Every polar group on a protein surface is already in good company with water, and a binder that covers it has to offer something in return. Where charged and oily side chains lie close together, the problem is to bury the oily ones without stranding a charge. That is our problem with this target, a DUF397 domain-containing protein, and our binder is a nanobody. All the structures and binding effects here are model predictions, and experiments might show something different.

Here is the target: MTTIDGRVYNGMPASDLGEQGWESPWSGPNGGQCVQTKQLSDGRVALRQSTDPAGPALIYTPEAIAAFVAGVKRGLADHLAAG

And here is the starting nanobody: ELQLVESGGGLVQAGGSLTVSCAASGSTISKYYMGWSRQAPGKERELVAEIYYSGYTLYADTVKGRFTISRDNAKNTLYLQMNSLKPEDTAMYYCAASESVDADDDDFDYWGQGTQVTVSG

Backbone model:
Amino acid sequence: MTTIDGRVYNGMPASDLGEQGWESPWSGPNGGQCVQTKQLSDGRVALRQSTDPAGPALIYTPEAIAAFVAGVKRGLADHLAAG
Amino acid sequence: ELQLVESGGGLVQAGGSLTVSCAASGSTISKYYMGWSRQAPGKERELVAEIYYSGYTLYADTVKGRFTISRDNAKNTLYLQMNSLKPEDTAMYYCAASESVDADDDDFDYWGQGTQVTVSG
């Protein structure tokens, strides 16, 4: 069956991606507003805030996520953790 | 379990309009990602319109500007309004539903049996 382009788009409601597959293993037991991620079937990654599962999802290419992860591992995001 | 029954198909002249309906039972449509697909003889099935849980709609380029998908949650019914019909729109039209959207998944969980739309001229 042929499909329609643009079914997954940046800023779409995260609830439209379903409730399965959202992960936040970095959240502590009192985690409130965790970053949650979902691997999509086309290799993209969706991000949402755990307290707003009906809010916008941010959709990233695998290349963008790889660059972000690599930067975090090198400490380039340490300034975001004010504690 | 969600069940879907299409109706409203028929014969229409080129340039005309027609609305097909999909009555749902067994569950409420408000919690499903839904769409309309069509299949002409000898052709691959084509997804032509979608409506998301959020109400976002998406259309194939071949029907964009002519077709409108909508739903009425109170009547538990999905609609496809088809305007400016062309002979190329002749097909069996199927209602479909799934619990979520996926970029590469073109299989819906639930399907109706279809309603025939024939555009002459």

We number residues sequentially along each chain, with no antibody scheme. The starting design has no reliably predicted position on the target, so at first we cannot say what its side chains touch.

We begin in the binder's CDR2 loop with Y56K, which trades an aromatic ring for a flexible, positively charged side chain. The variant ranks about the same as the start. It also lacks a dependable placement, so there are no contacts to interpret, and we keep the starting design.

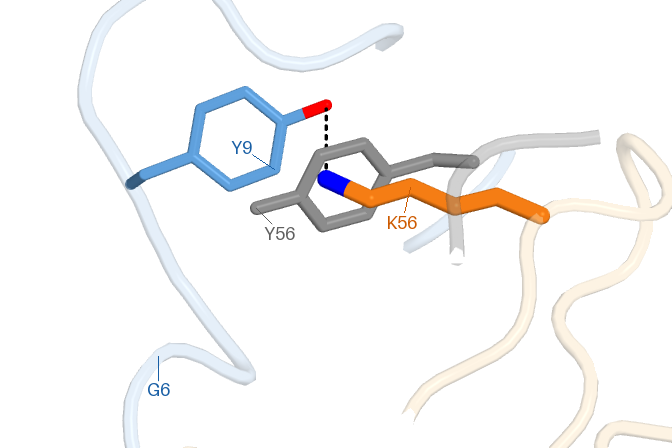
The binder's Y56K is shown with target G6 and Y9, with the old side chain in gray, the new one in orange and target residues in blue. These views use one predicted model apiece and draw its polar contacts as dashes; only those that persist from model to model count as bonds in the text.

Round two combines Y56K with L58G, also in CDR2, and D106Q in CDR3. None of the old residues has known partners. Predicted affinity is essentially unchanged. Removing a hydrophobic side chain and an acid along with the ring leaves the docking just as uncertain, and nothing is carried forward.

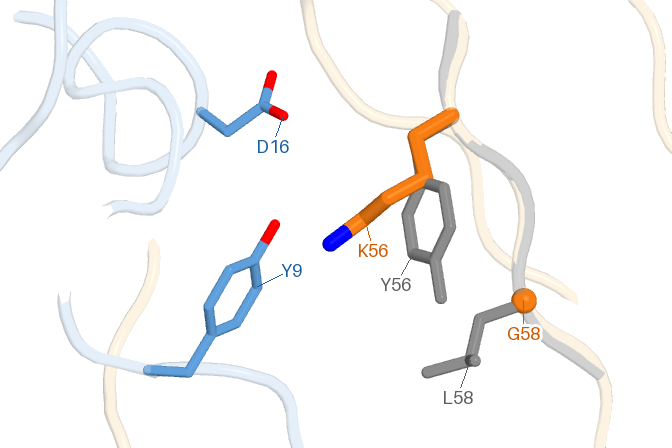
Binder substitutions L58G and Y56K appear with target Y9 and D16, with the old binder laid onto the new pose.

Next comes D105E in CDR3, which keeps the negative charge and extends its reach by one carbon. This is computed to be neutral. The complex remains poorly defined, and we stay with the start.

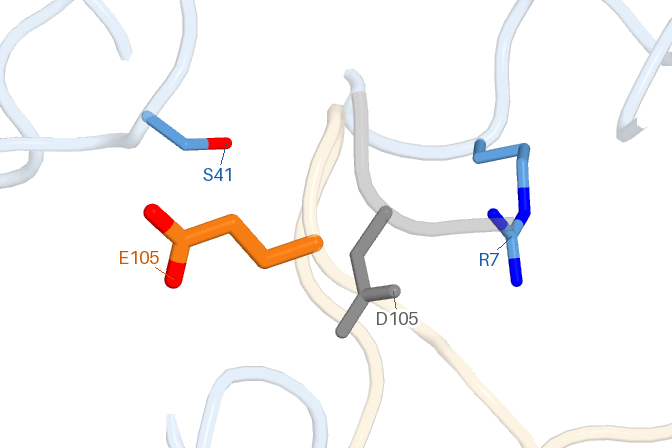
The binder's D105E is shown with target R7 and S41.

In round four, Y52K replaces a different CDR2 tyrosine with lysine, again with no established contacts to go on. The variant is predicted to bind more weakly and is dropped. Perhaps the ring is useful or the charge unwelcome, but without a trustworthy structure we cannot tell.

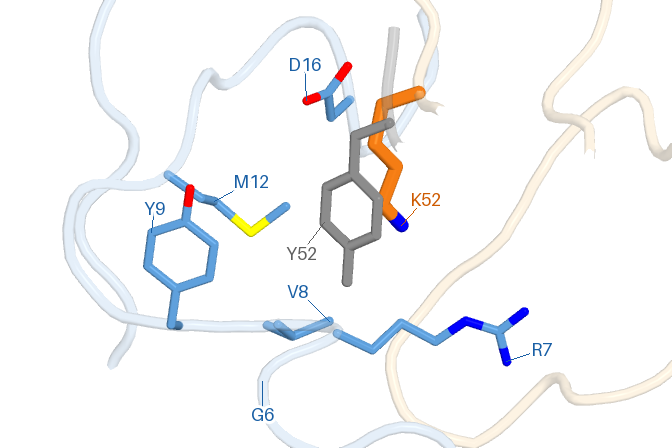
The binder's Y52K is drawn with target G6 through Y9, M12 and D16.

Round five changes all three loops of the still unplaced starting design: Y33M in CDR1, Y53K in CDR2 and S100D in CDR3. Together they rank better, and this becomes the best design so far.

Now we have an interface to read. The binder's K53 hydrogen-bonds to the backbone of target S15, while its own backbone bonds to target D16. Binder D100 rests against target L17 and G18, and binder M33 just grazes target R7. A lysine plausibly suits the acidic neighborhood of target D16, but the three substitutions arrive together and none can claim the credit.

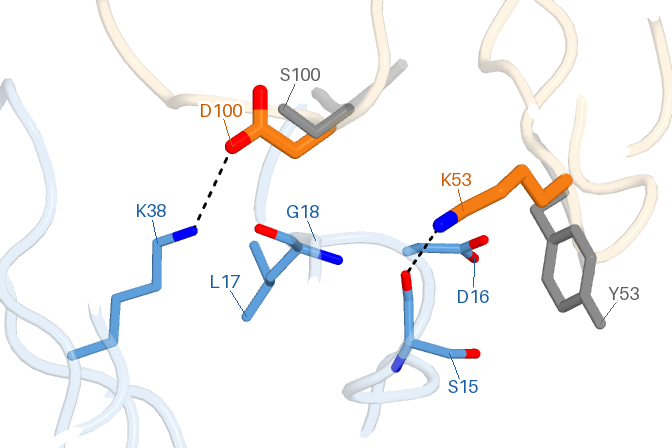
Binder substitutions S100D and Y53K are shown with target S15 through G18 and K38.

On that background, round six makes E50H in CDR2. The glutamate lies against target I4 and R7 and forms a salt bridge with the arginine. Predicted affinity is far lower with histidine, and the nanobody no longer docks convincingly. A shorter, mostly uncharged side chain probably cannot replace that ion pair, so E50 stays.

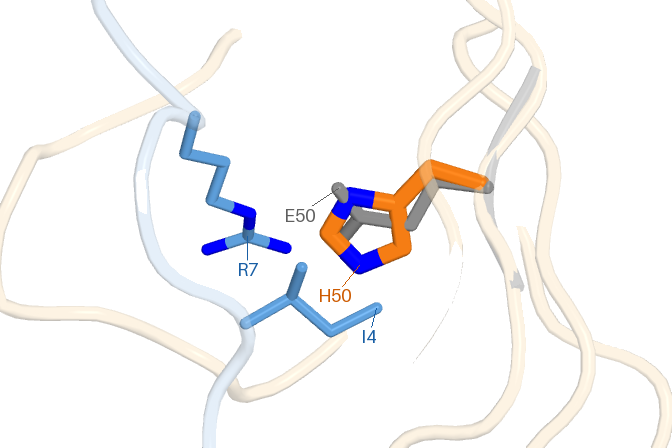
The binder's E50H appears with target I4 and R7, with the variant laid onto the earlier design's pose.

Round seven is Y52F, the removal of a hydroxyl group. The tyrosine hydrogen-bonds to the backbone of target R7 and touches target R7, M12 and D16. The ranking hardly moves.

Phenylalanine still covers R7 and D16, though the hydrogen bond and the M12 contact are gone. Elsewhere there are trades: binder Y56 gains a bond to the backbone of target G6, for example, while framework L47 loses its backbone bond to target T2. This suggests that the hydroxyl is dispensable, but with no gain, the best design so far keeps its tyrosine.

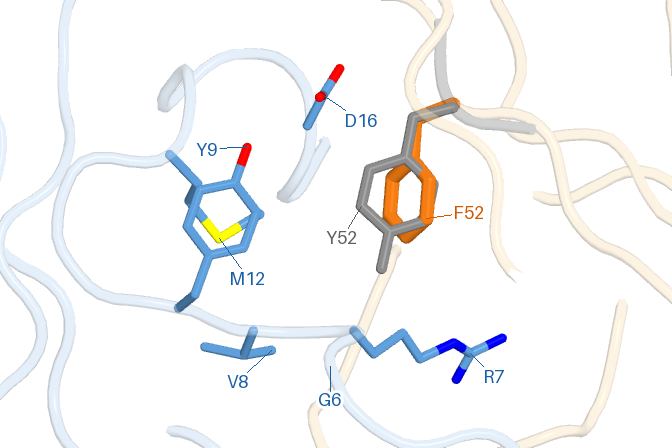
The binder's Y52F is shown with target G6 through Y9, M12 and D16.

Round eight brings Y52R together with E99R and A103T in CDR3. Y52 has the contacts we just saw, E99 has no consistent partner, and A103 sits against target D42. The combination is computed to be unfavorable, and its placement becomes uncertain. Losing the ring for a positive charge echoes Y52K, though any of the three could be responsible. We set it aside.

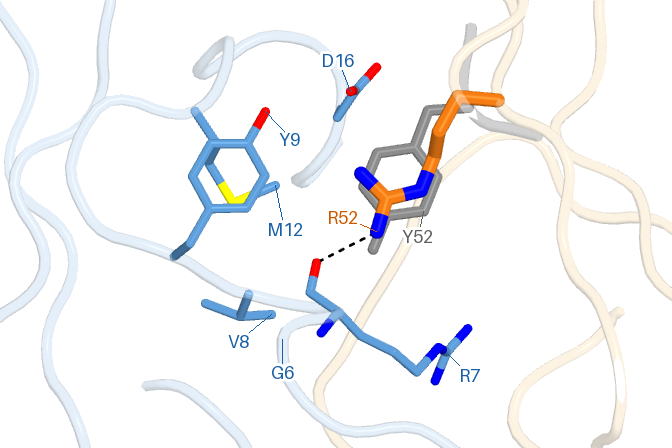
The binder's Y52R is drawn with target G6 through Y9, M12 and D16.

Round nine takes E99R alone, reversing the charge of that unengaged glutamate. Predicted binding stays about level, and the substitution is not kept. The arginine finds no lasting partner either, which points to Y52R, A103T or the combination as the trouble in the previous round.

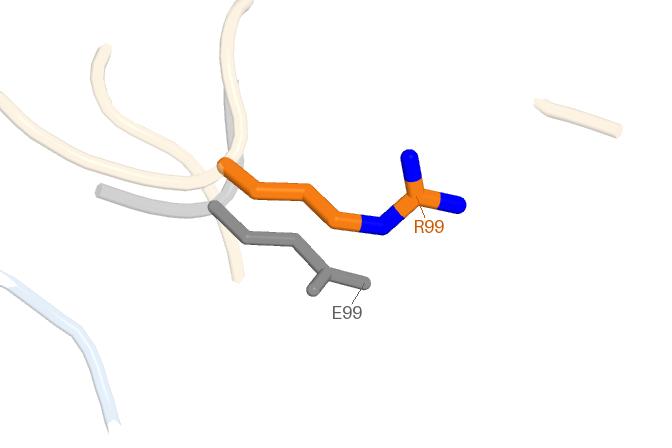
The binder's E99R is shown with no target residue near enough to be drawn.

In round ten we have V101Y in CDR3. The valine nestles against target R7, M12 and D16, and shares a backbone hydrogen bond with D16. This variant is expected to be a weaker binder, and it has no well-defined binding position. A large phenol ring may not fit where the compact valine does, so we keep V101.

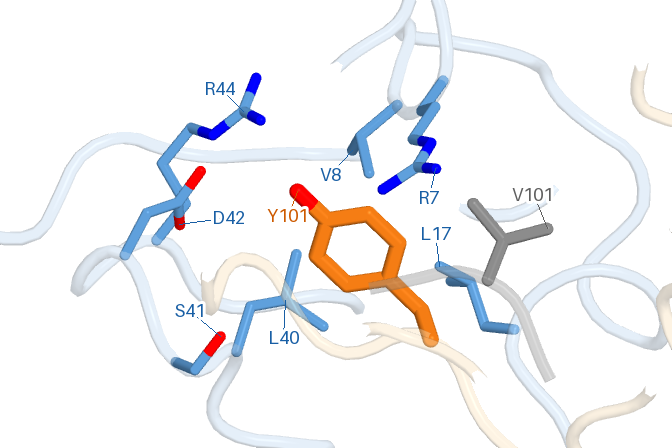
The binder's V101Y appears with target residues including R7, V8, L17 and L40.

Round eleven joins Y52F and Y56K with A103V. Beforehand, Y52 lies over target R7, M12 and D16, Y56 touches target Y9, and A103 touches target D42. The trio is predicted to bind more tightly, and all three enter the best design so far.

The partners are familiar: F52 meets target R7 and D16, K56 meets Y9, and V103 meets D42. Nearby, binder V101 gains contact with target L17 and a backbone hydrogen bond to target K38, while framework contacts with target M1 and T2 disappear. Valine may fill the space at 103 better than alanine. But A103V is not tested alone here, and Y56K was neutral only in a design with no clear placement, so the gain belongs to the group.

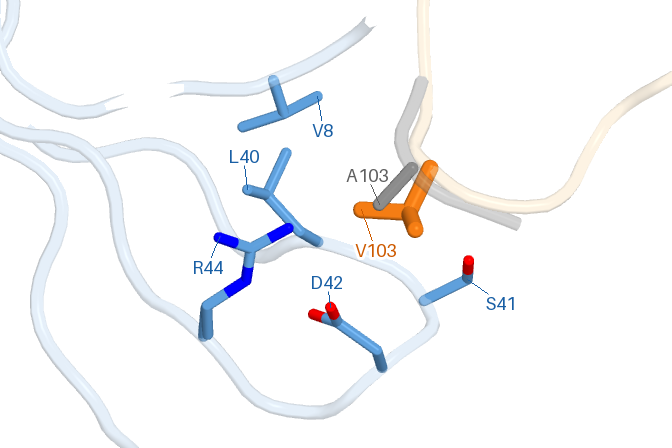
The binder's A103V is shown with target V8, L40, S41, D42 and R44.

Round twelve makes D100E, V101H and D104H, all in CDR3. At this point D100 touches target Q20 and forms a salt bridge with target K38. V101 contacts target R7, D16 and L17, with its backbone bonded to K38, and D104 only brushes target S41. The variant ranks worse and is discarded.

Yet E100 keeps the salt bridge and adds hydrogen bonds to the backbone of target E19 and Q20. H101 bonds to target R7, and H104 reaches target D42. Losing valine's contacts with D16, L17 and K38 may outweigh all this, which would agree with V101Y, although the cause is not isolated. Notice that new hydrogen bonds do not guarantee a better design.

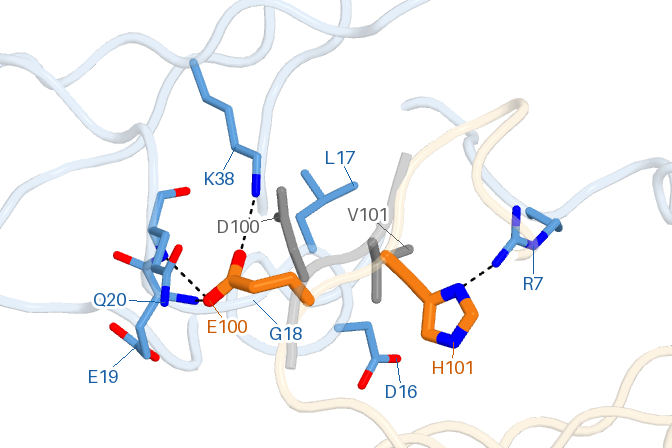
Binder substitutions V101H and D100E are drawn with target R7, D16 through Q20 and K38.

Round thirteen is D102L in CDR3. The aspartate lies against target L40 and S41, hydrogen-bonds to both the side chain and backbone of S41, and uses its own backbone to bond to target R7. With leucine, predicted affinity is far higher, and we carry it forward.

Leucine itself keeps only the backbone bond to R7, so its own contacts do not explain the gain. Elsewhere, binder M33 and E50 settle against target R7, and binder D104 gains a backbone bond with target M1, while V101 lets go of target D16 and K38. One possible reading is that removing a charge from a very acidic loop, near target D42, eases repulsion or the cost of shedding water.

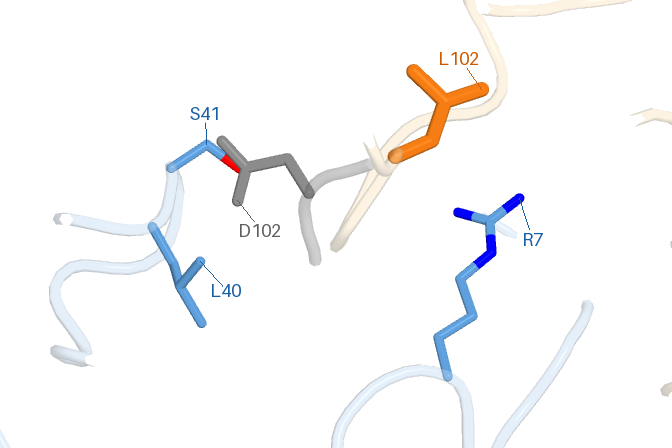
The binder's D102L appears with target R7, L40 and S41.

Round fourteen returns to CDR2 with K53F. The lysine now forms a salt bridge with target E19, and its backbone bonds to target D16. The substitution is computed to be unfavorable, so lysine stays.

Phenylalanine leans on target L17 and G18 instead. Binder S54 loses its P13 contact and its backbone bond to D16, and binder K56 leaves target Y9 for a salt bridge with D16. The new nonpolar contact apparently fails to repay the lost E19 pairing and the disturbance along the loop.

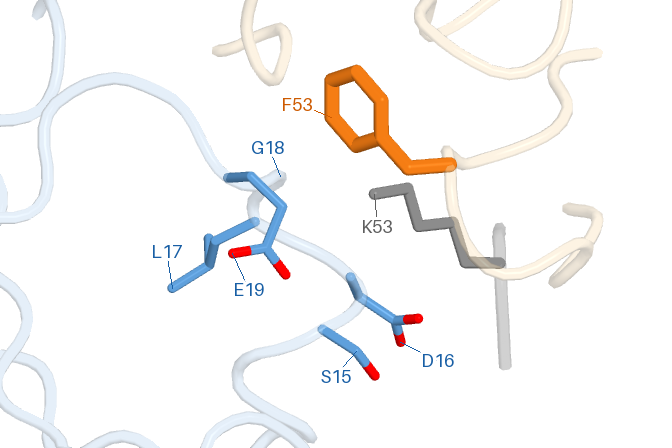
The binder's K53F is shown with target S15 through E19.

Round fifteen alters three neighbors: F52G, K53E and S54F. F52 covers target R7 and D16, K53 pairs with target E19, and S54 touches target P13 and hydrogen-bonds to D16. This design is predicted to bind far more weakly, and we leave it behind.

Glycine makes no persistent contact, E53 merely skims target G18 and E19, and F54 lies against target S15 and E19. Binder M33 and E50 also lose their close fit against target R7. The missing ring, an acid facing an acid and the lost serine bonds could each contribute.

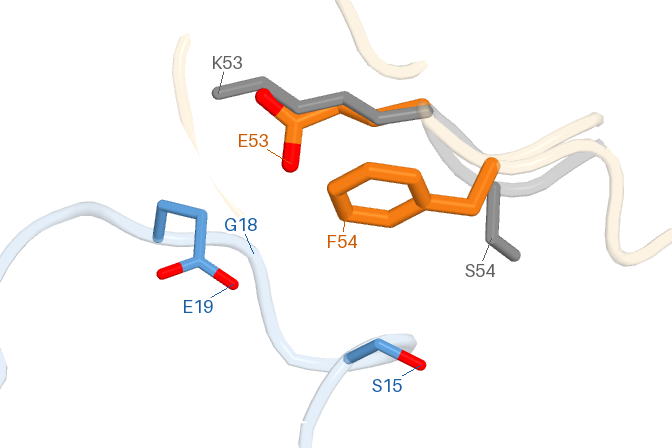
Binder substitutions S54F and K53E appear with target S15, G18 and E19, with the old binder laid onto the new pose.

Round sixteen makes F52E, L102Y and D106M. All three old residues engage target R7: F52 with its ring, which also meets target D16, L102 through its backbone, and D106 through a salt bridge. D106 also touches and hydrogen-bonds to target T2. The result ranks far worse and cannot be placed with any assurance. Putting an acid beside D16 and removing a partner of R7 are both plausible causes, and we cannot separate them from the bulkier residue at 102.

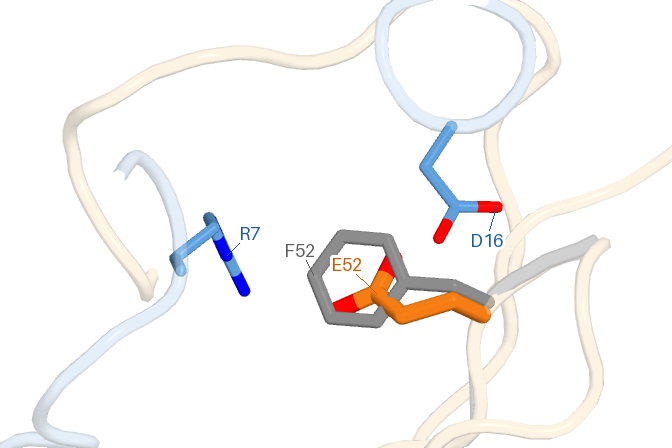
The binder's F52E is drawn with target R7 and D16.

The overall best, then, is the design from round thirteen, carrying Y33M, Y52F, Y53K, Y56K, S100D, D102L and A103V. It is expected to be a far stronger binder than the start, with moderate confidence in its modelled interface.

Here is its sequence: ELQLVESGGGLVQAGGSLTVSCAASGSTISKYMMGWSRQAPGKERELVAEIFKSGKTLYADTVKGRFTISRDNAKNTLYLQMNSLKPEDTAMYYCAASEDVLVDDDDFDYWGQGTQVTVSG

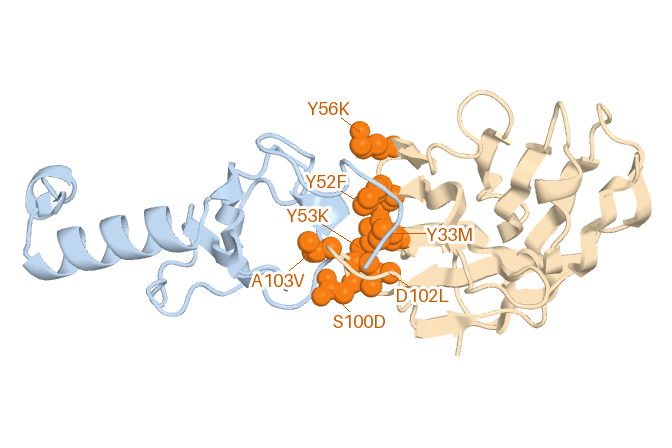
The whole final complex is shown with the target in pale blue, the binder in pale orange and the side chains that differ from the start as orange spheres.

So what does this target want? The predictions favor a binder that surrounds target R7, with acids at 50 and 106 for salt bridges, methionine at 33 and an aromatic ring at 52 alongside it, and CDR3 backbone supplying hydrogen bonds. Of the two acids, E50 has the more direct evidence. Binder leucines 47 and 58 cover target I4. Along the target's acidic stretch, the predictions favor lysine at 53 facing E19 and a small hydrogen-bonding residue at 54 facing D16. In CDR3 they favor aspartate at 100 opposite target K38, followed by aliphatic residues at 101 to 103, with leucine in place of aspartate at 102 as the clearest single gain.

They argue against histidine in place of E50, a ring in place of K53 or V101, and a charged residue or glycine at 52, though some of that evidence comes from grouped substitutions. The favored binder puts its charges where the target has an opposite charge to meet them, and keeps the middle of CDR3 nonpolar.